Editing a nanobody against Spirs_3119

The target is UPF0301 protein Spirs_3119 from Sediminispirochaeta.

Target sequence: MDAFTLYGEPTPPLEEELPAFLTGHLLVAESSMTDPNFSQTAVFLLNHDKDGAMGLVINRPSTTVLGDAVEELGETPWREELIFVGGPVQQYFVFVLHTGLPGGKKSPAAIEATPGVIFEPDFSVVKPALNREGTINLKARFLVGYAGWAPGQLEVELARKDWIVIPGSPELVFSDTPFSVWRSALRKKGGIYWIAAETGFKPSIN

Starting nanobody binder, numbered sequentially along its chain: QVQLQESGGGLVQPGGSLRLSCAASGTTYDLGEMGWYRQAPGKERELVASIPEGTPDYYAESVEGRFTISRDNVKNTLYLQMNSLKPEDTAMYYCRDRIRQSWGQGTQVTVSS

Modelled complex:
């Protein structure tokens, strides 16, 4: 049956239609989330399996620029890119999300959890591309820290409805307006959550 | 690329102890999110213990209180101290860097009954 046939309005997807594991999805914090590490965040899941999950908060830029955070970066416009806070764990490493290196190169450690979003855990693999001319079409985010879940932990949080789940996308991950990513993710989910994204009001859902 | 090599496995009687080591090479920076996994014959590989920074954050229920994960950031080495070993602990043991998606080749632990 077509989702539009009865009332002319889109029907939100049923929750039971989600895959068992959510690699490549965004976890969008419910408006009731009070943990300061995750309130109003969108977390891009790099992996999720029976042994836990790992993800990056994609909508929390810091005031630190890449050129101050890494050594031996040449004269490049990339120096002025903001470092994002990807989560509370291991904030000493600079991780990279990107749309593809020149020439289509990938490191063996790269993860493409959803099409068009590639994770590189080692900044040094990406650094030569940032020093090249010809990176006009490259989009990248530079992050410190990540979010982690022990086995079963994310599943408990999902059962408690701490997170809204939507597919991840390059549009959301590489948004030019990271402060509005939470609103944009709710718009893609549709329905009453779209109203909250447009107005900033928490819907009366209980 | 990070290369991981386990050592310290072997044959031990029930109630015995072993200390596994995992040495990392091929990088000059600190270990990532490290964990010990095991795979018994005919079973799926399972996470045994995890240490994302300097403090353990996970132990499987079957090993809690008997196994201790630790890391030495100076030596870039991960450890698993296994005490009070039981026949059901018999498995191939692997270390993993989850951030870098790297696995070691494994070391066999056999607890005879």
């Amino acid at each position: 049956m077509d989702a539009f046939t009865l009332y002319g309005e889109p029907t939100p997807p049923l929750e039971e239609e989600l895959p068992a594991f959510l690699t490549g999805h965004l976890l969008v914090a419910e408006s009731s989330m009070t943990d300061p590490n995750f309130s109003q965040t969108a977390v891009f899941l790099l992996n999720h399996d029976k042994d836990g999950a790992m993800g990056l908060v994609i909508n929390r830029p810091s005031t630190t620029v890449l050129g101050d955070a890494v050594e031996e970066l040449g004269e490049t416009p990339w120096r002025e890119e903001l470092i994002f806070v990807g989560g509370p764990v291991q904030q000493y490493f600079v991780f990279v999300l990107h749309t593809g290196l020149p020439g289509g190169k990938k490191s063996p450690a790269a993860i493409e959890a959803t099409p068009g979003v590639i994770f590189e855990p080692d900044f040094s693999v990406v650094k030569p591309a940032l020093n090249r001319e010809g990176t006009i079409n490259l989009k990248a985010r530079f992050l410190v820290g990540y979010a982690g879940w022990a086995p079963g932990q994310l599943e408990v949080e999902l059962a408690r409805k701490d997170w809204i789940v939507i597919p991840g996308s390059p549009e959301l991950v590489f948004s030019d307006t990271p402060f509005s990513v939470w609103r944009s993710a709710l718009r893609k989910k549709g329905g009453i959550y779209w109203i909250a994204a447009e107005t900033g009001f928490k819907p009366s859902i209980n | 690329q990070v290369q991981l090599q386990e050592s310290g496995g072997g044959l031990v009687q029930p109630g015995g102890s072993l200390r596994l080591s995992c040495a990392a090479s091929g990088t000059t920076y600190d270990l990532g999110e490290m964990g010990w996994y095991r795979q018994a014959p005919g079973k799926e590989r399972e996470l045994v213990a995890s240490i994302p920074e300097g403090t353990p954050d996970y132990y499987a229920e079957s090993v809690e209180g008997r196994f201790t994960i630790s890391r030495d950031n100076v030596k870039n080495t991960l450890y698993l101290q296994m005490n009070s070993l039981k026949p059901e602990d018999t498995a191939m043991y692997y270390c993993r860097d989850r951030i870098r998606q790297s696995w070691g080749q494994g070391t066999q632990v056999t607890v005879s009954s």

Every structure and binding effect described here is a computational prediction, not a measurement.

1. Q: Say we engineer tyrosine 58 to isoleucine and glutamine 101 to glutamate into the binder. Predicted gain, loss or no real change? A: A large predicted loss. In the parent sequence, Tyr58 of CDR2 lies against target Ala150 and Pro151, and Gln101 of CDR3 against target Ile111. Removing a ring and placing charge beside a hydrophobic residue could both hurt, but the mutant has no reliable docking to inspect.

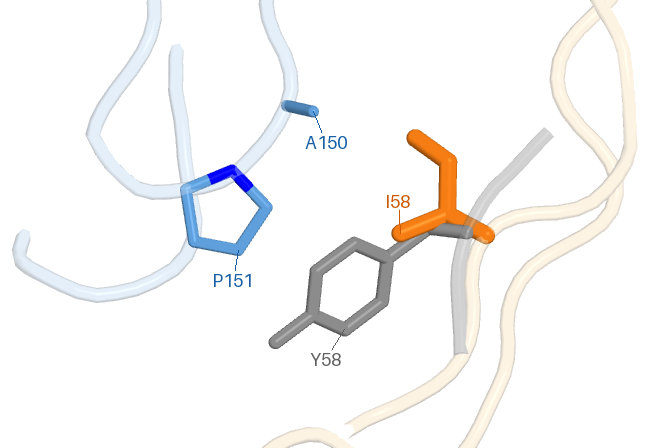
Tyrosine 58 to isoleucine, overlaid on the parent pose by target Ala150 and Pro151, with the old side chain gray, the new orange and target residues blue. These views use one predicted model apiece and draw its polar contacts as dashes; the text goes by what most predictions agree on, which may be fewer bonds.

2. Q: Do leucine 31 to isoleucine and tyrosine 58 to alanine improve the modelled fit? A: No, predicted binding worsens greatly. Binder Leu31, in CDR1, only grazes target Gln90 and Phe93. Alanine at 58 probably leaves target Ala150 and Pro151 uncovered, though the mutant's placement is uncertain and neither edit is isolated.

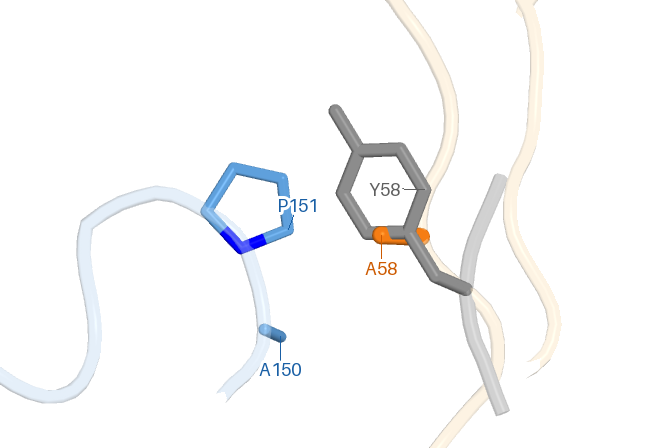
Tyrosine 58 to alanine, beside target Ala150 and Pro151.

3. Q: If aspartate 30 to proline and arginine 98 to asparagine were the only differences from the parent sequence, would predicted binding remain the same? A: No, it would fall sharply. Binder Arg98, in CDR3, forms a salt bridge with target Asp49 and hydrogen bonds to Asn47 and the backbone of Asp51 and Gly52. Asparagine lacks that reach and charge. Proline may also distort CDR1, where Asp30 meets target Phe93. No dependable complex emerges.

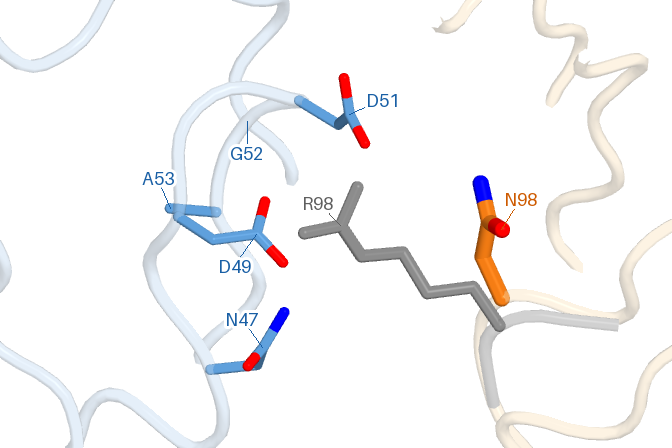
Arginine 98 to asparagine, near target Asn47, Asp49, Asp51 and Gly52.

4. Q: Is the mutant with tyrosine 29 to serine, glycine 32 to lysine and proline 52 to serine expected to keep, gain or lose binding? A: It is expected to lose heavily. Binder Tyr29 rests against target Phe93 and hydrogen bonds to Asp122, while the backbones of binder Gly32 and Pro52 bond to target Gln90. Serine cannot match the tyrosine's surface, and the other edits may reshape their loops. With no settled pose, these remain guesses.

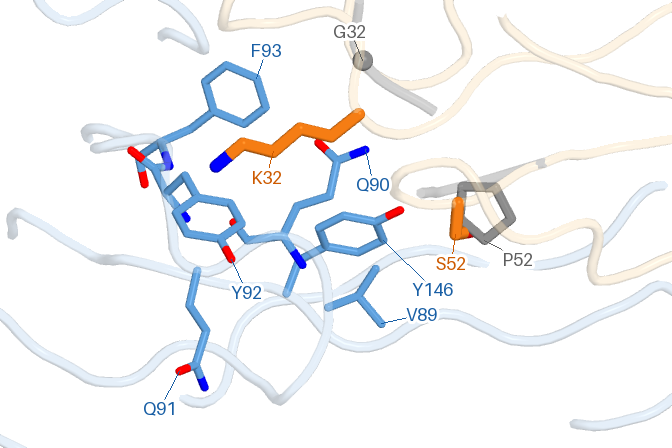
Proline 52 to serine and glycine 32 to lysine, overlaid on the parent pose near target Val89, Gln90 and Tyr146.

5. Q: Suppose glutamate 33 to asparagine and proline 52 to aspartate were present. Would the modelled binder be poorer? A: Yes, it is predicted to be poorer. Asn33 in CDR1 keeps the hydrogen bond to target Tyr146 but loses the packing. Asp52 in CDR2 only brushes target Val89, Gln90 and Tyr146. Binder positions 32, 52 and 53 lose their bonds to target Gln90, and Glu53 leaves target Val89. The short polar side chains seem to offer little in return.

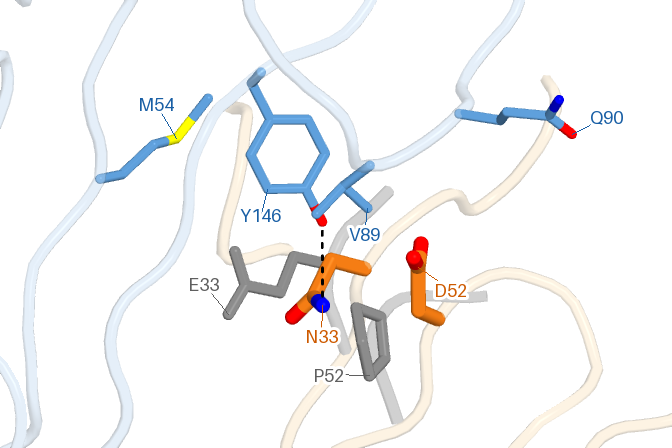
Proline 52 to aspartate and glutamate 33 to asparagine, near target Val89, Gln90 and Tyr146.

6. Q: Is the mutant with leucine 31 to tyrosine, tyrosine 58 to tryptophan and arginine 100 to serine predicted to be the better binder? A: No, it is predicted comparable, and the parent sequence stays. Trp58 still covers target Ala150 and Pro151, suggesting that another large ring can serve. Binder positions 31 and 100 remain marginal. The pose shifts: binder Tyr37 gains a hydrogen bond to target Asp51, while Gly32, Arg45 and Leu47 lose their backbone bonds to the target.

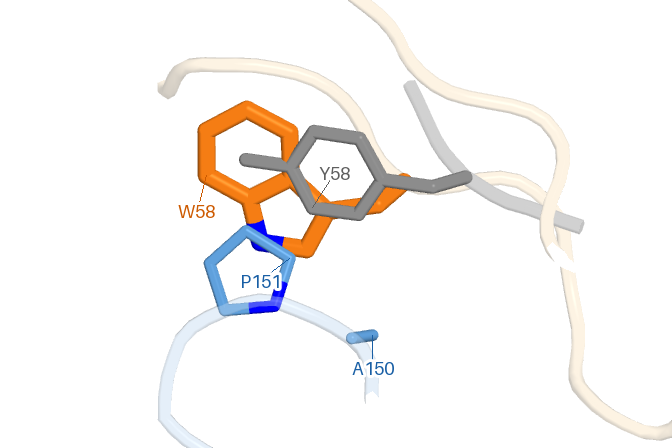
Tyrosine 58 to tryptophan, beside target Ala150 and Pro151.

7. Q: Say we introduce tyrosine 29 to isoleucine, glycine 32 to alanine and tyrosine 58 to arginine. Predicted gain, loss or no real change? A: A large predicted loss. Ile29 cannot reproduce the hydrogen bond to target Asp122, Ala32 may restrict CDR1, and Arg58 replaces the ring over target Ala150 and Pro151 with a flexible, charged chain. The mutant docks too uncertainly to show which matters.

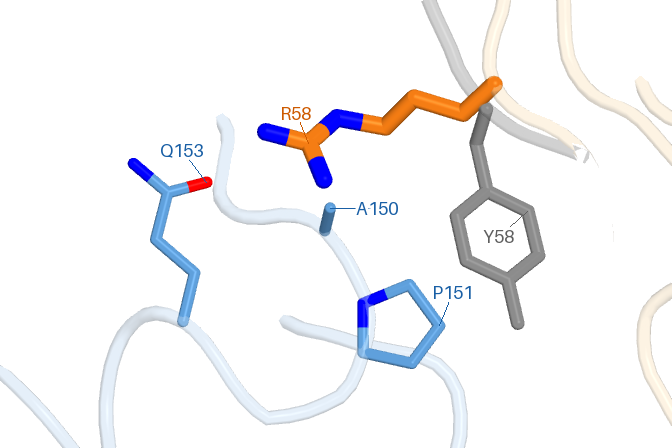
Tyrosine 58 to arginine, overlaid on the parent pose near target Ala150, Pro151 and Gln153.

8. Q: Do tyrosine 29 to glycine and arginine 98 to threonine improve modelled complementarity? A: No, predicted binding is far worse. Glycine leaves no side chain for target Phe93 and Asp122, and threonine is probably too short for the polar stretch from target Asn47 to Gly52. Either could explain why no credible pose appears.

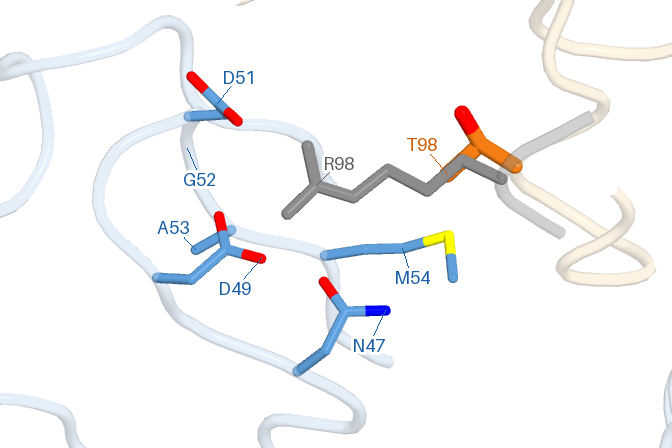
Arginine 98 to threonine, overlaid on the parent pose near target Asn47, Asp49, Asp51 and Gly52.

9. Q: With only glutamate 33 to arginine, proline 52 to methionine and glycine 54 to asparagine changed, would predicted binding remain the same? A: No, it would rise greatly, and this mutant becomes the parent sequence. Arg33 stays against target Tyr146 and trades its bond there for one to the backbone of target Ala53. Met52 gives up the backbone bond to target Gln90 but spreads over Val89, Tyr146 and Gly148. Asn54 makes no lasting contact. Binder Ile99 and Arg100 gain packing against target Phe119 and Ala109, respectively. Longer side chains at 33 and 52 plausibly fill the site better, outweighing lost backbone bonds from binder Gly32 and Leu47, though no edit is tested alone.

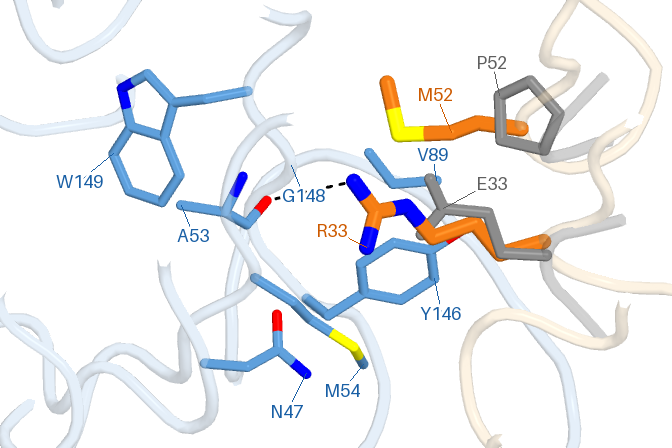
Glutamate 33 to arginine and proline 52 to methionine, near target Ala53, Val89, Tyr146 and Gly148.

10. Q: Is the mutant with methionine 52 to glutamate, glutamate 53 to leucine and arginine 98 to leucine expected to keep, gain or lose binding? A: A heavy loss is expected. Glu52 still meets target Val89 and Tyr146, even bonding to the latter, but leaves Gly148. Leu53 moves from target Gln90 and Gln91 to Val89. Leu98 cannot replace the arginine's bond to the target Asp51 backbone and disengages. Binder Arg33 swaps its Ala53 bond and Tyr146 packing on the target for other hydrogen bonds, which apparently do not compensate.

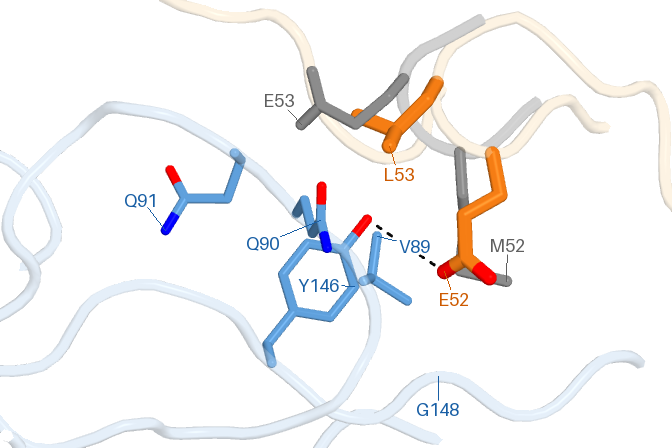
Methionine 52 to glutamate and glutamate 53 to leucine, near target Val89, Gln90, Tyr146 and Gly148.

11. Q: Suppose aspartate 30 to phenylalanine, isoleucine 99 to glutamate and glutamine 101 to tryptophan were present. Would the modelled binder be poorer? A: Yes, predicted far poorer. Binder Ile99, in CDR3, nestles among target Met54, Phe95, Phe119 and Tyr146, where burying a charge is probably costly. The new rings might also crowd target Phe93 and Ile111, but there is no trustworthy pose to check.

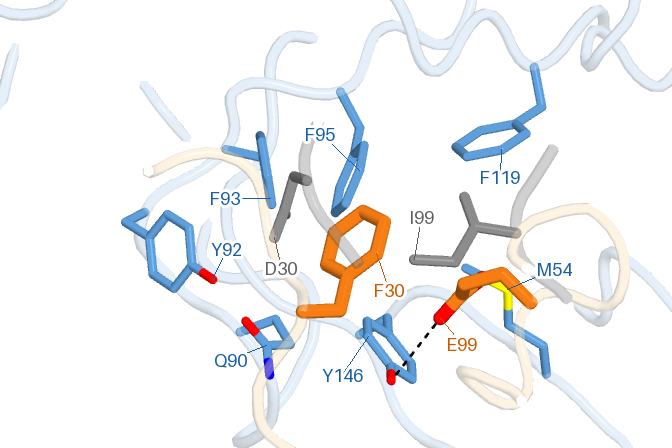
Isoleucine 99 to glutamate and aspartate 30 to phenylalanine, near target Met54, Phe93, Phe95 and Phe119.

12. Q: Is the mutant with aspartate 30 to valine, methionine 52 to leucine and isoleucine 99 to valine predicted to be the better binder? A: No, it is predicted far worse. Val30 leaves target Phe93 and only skims Gln90. Leu52 keeps target Val89 and Tyr146 but misses Gly148, and Val99 no longer reaches target Phe119. Binder Tyr58 and Arg100 also slip off target Ala150 and Ala109. Reach at 52 and 99 may matter as well as hydrophobicity.

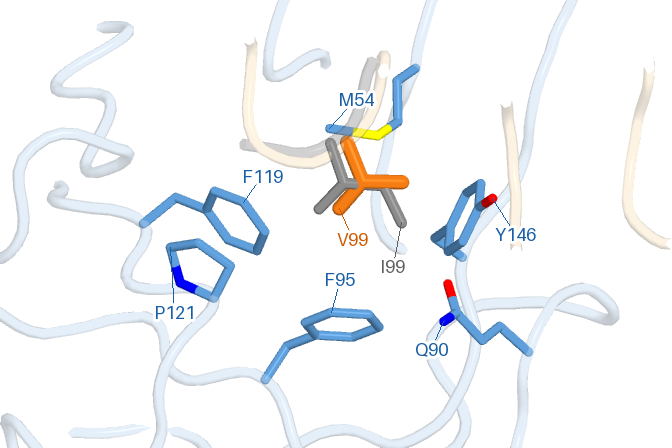
Isoleucine 99 to valine, near target Met54, Phe95, Phe119 and Tyr146.

13. Q: Say we engineer in isoleucine 99 to lysine and glutamine 101 to isoleucine. Predicted gain, loss or no real change? A: A large predicted loss. Lysine brings a positive charge to the target's hydrophobic pocket around Phe95 and Phe119, probably as unwelcome as a negative one. Ile101 could suit target Ile111 chemically, but the unresolved docking hides its effect.

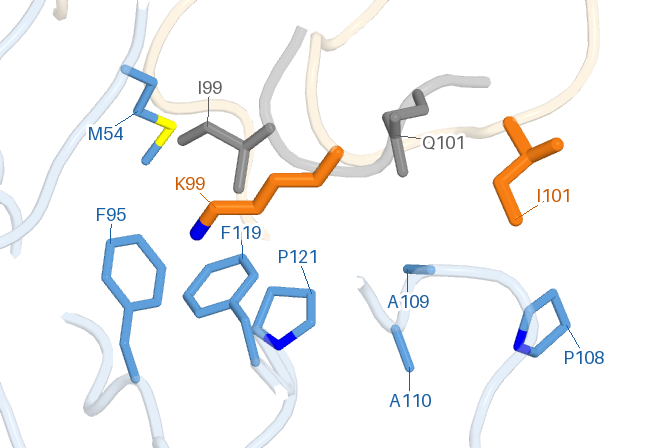
Isoleucine 99 to lysine and glutamine 101 to isoleucine, overlaid on the parent pose near target Phe95, Ala109 and Phe119.

14. Q: Do arginine 33 to lysine, isoleucine 99 to phenylalanine and arginine 100 to glutamine improve the modelled fit? A: No, predicted binding drops steeply. Lys33 keeps the charge but lacks the flat guanidinium group, which may suit target Ala53 and Tyr146. Phe99 may overfill the pocket, and Gln100 may cover target Ala109 and Pro121 less well. No convincing complex is available to separate these possibilities.

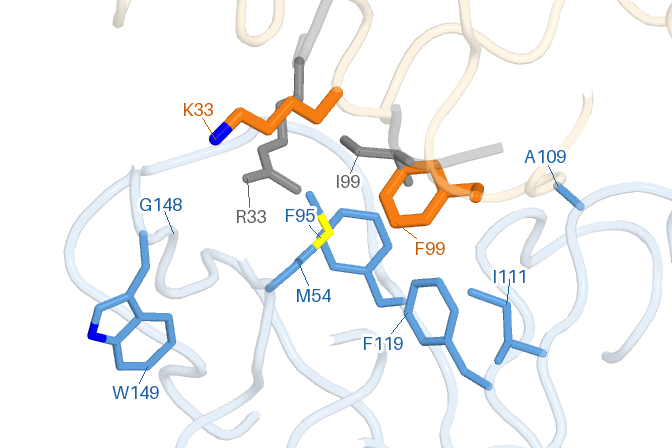
Isoleucine 99 to phenylalanine and arginine 33 to lysine, near target Met54, Phe95, Phe119 and Trp149.

15. Q: If glycine 32 to histidine and glutamate 53 to arginine were the only differences, would predicted binding remain the same? A: No, it would decrease greatly. Binder Gly32 just brushes target Tyr146, and there may be no room for a ring. Arg53 reverses the charge of a side chain lying against target Gln90 and Gln91. The mutant cannot be placed reliably, so the cause stays open.

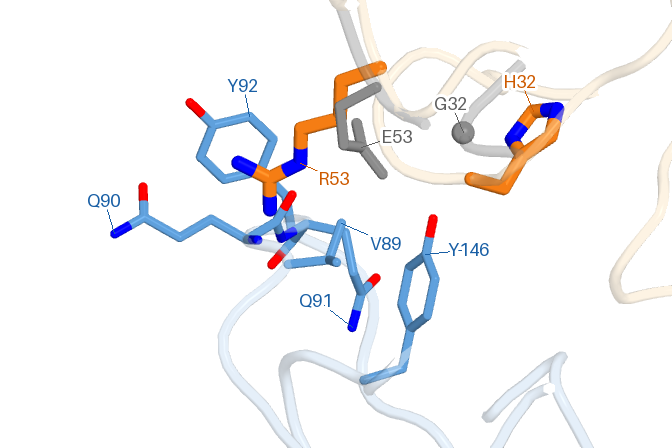
Glutamate 53 to arginine and glycine 32 to histidine, overlaid on the parent pose near target Gln90, Gln91 and Tyr146.

16. Q: Is the mutant with threonine 28 to asparagine and aspartate 30 to valine expected to keep, gain or lose binding? A: It is expected to gain, and it becomes the parent sequence. In CDR1, Asn28 lightly touches target Phe93, where threonine made no lasting contact. Val30 rests against that ring as aspartate did, plausibly a better match without the charge. Binder Glu53 gains a hydrogen bond to target Tyr146. Val30 also appears in mutant 12, so its value may depend on the accompanying edits.

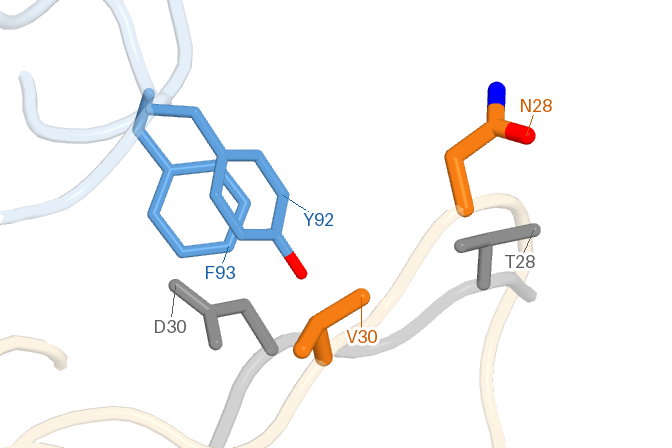
Aspartate 30 to valine and threonine 28 to asparagine, beside target Tyr92 and Phe93.

17. Q: Suppose aspartate 57 to serine, tyrosine 58 to phenylalanine and glutamine 101 to leucine were present. Would the modelled binder be poorer? A: Yes, predicted poorer. Ser57 loses a faint touch with target Ala150, while Phe58 keeps target Ala150 and Pro151, and Leu101 keeps target Ile111. Binder Gln1 leaves target Pro108 and binder Arg33 loses a bond to the target Trp149 backbone, although positions 33, 52 and 53 gain packing. These mixed changes do not clearly explain the decline.

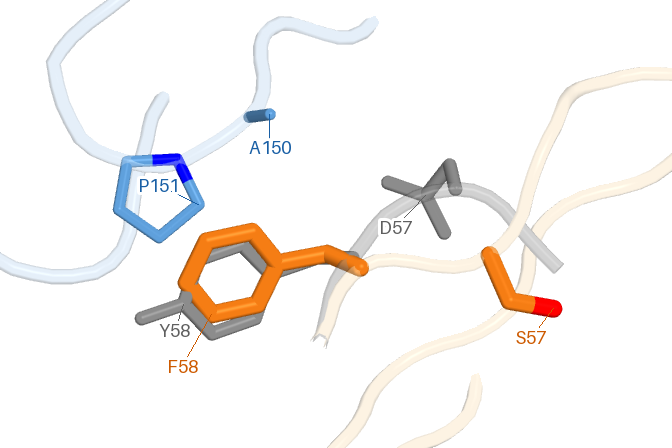
Tyrosine 58 to phenylalanine and aspartate 57 to serine, beside target Ala150 and Pro151.

The best design is mutant 16, which carries forward the edits of mutant 9. It has a confidently modelled interface and is predicted to bind far better than the starting binder.

Final sequence: QVQLQESGGGLVQPGGSLRLSCAASGTNYVLGRMGWYRQAPGKERELVASIMENTPDYYAESVEGRFTISRDNVKNTLYLQMNSLKPEDTAMYYCRDRIRQSWGQGTQVTVSS

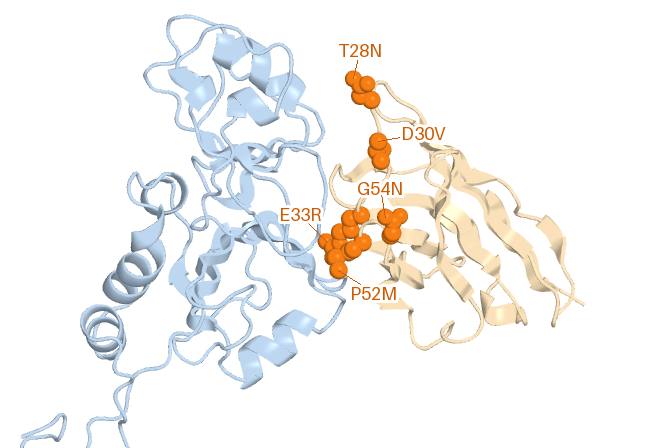
The final complex, with the target pale blue, the binder pale orange and side chains that differ from the start as orange spheres.

Because the edits come in groups, each positional preference is an inference. The predictions favor isoleucine at binder position 99, filling the pocket of target Met54, Phe95, Phe119 and Tyr146. They favor methionine at 52, reaching target Val89 and Gly148, and a large aromatic ring at 58 over target Ala150 and Pro151. Long hydrogen bond donors suit the target's exposed backbone: binder Arg33 for Ala53 and Trp149, and binder Arg98 for Asp51. Around this core, binder Val30 meets target Phe93, Glu53 bonds to target Tyr146, and Arg100 and Gln101 cover target Ala109, Pro121 and Ile111.

The predictions argue against charge or a change of size at binder position 99, acidic side chains at 52, nonaromatic ones at 58, and replacing Tyr29, Gly32 or Arg98.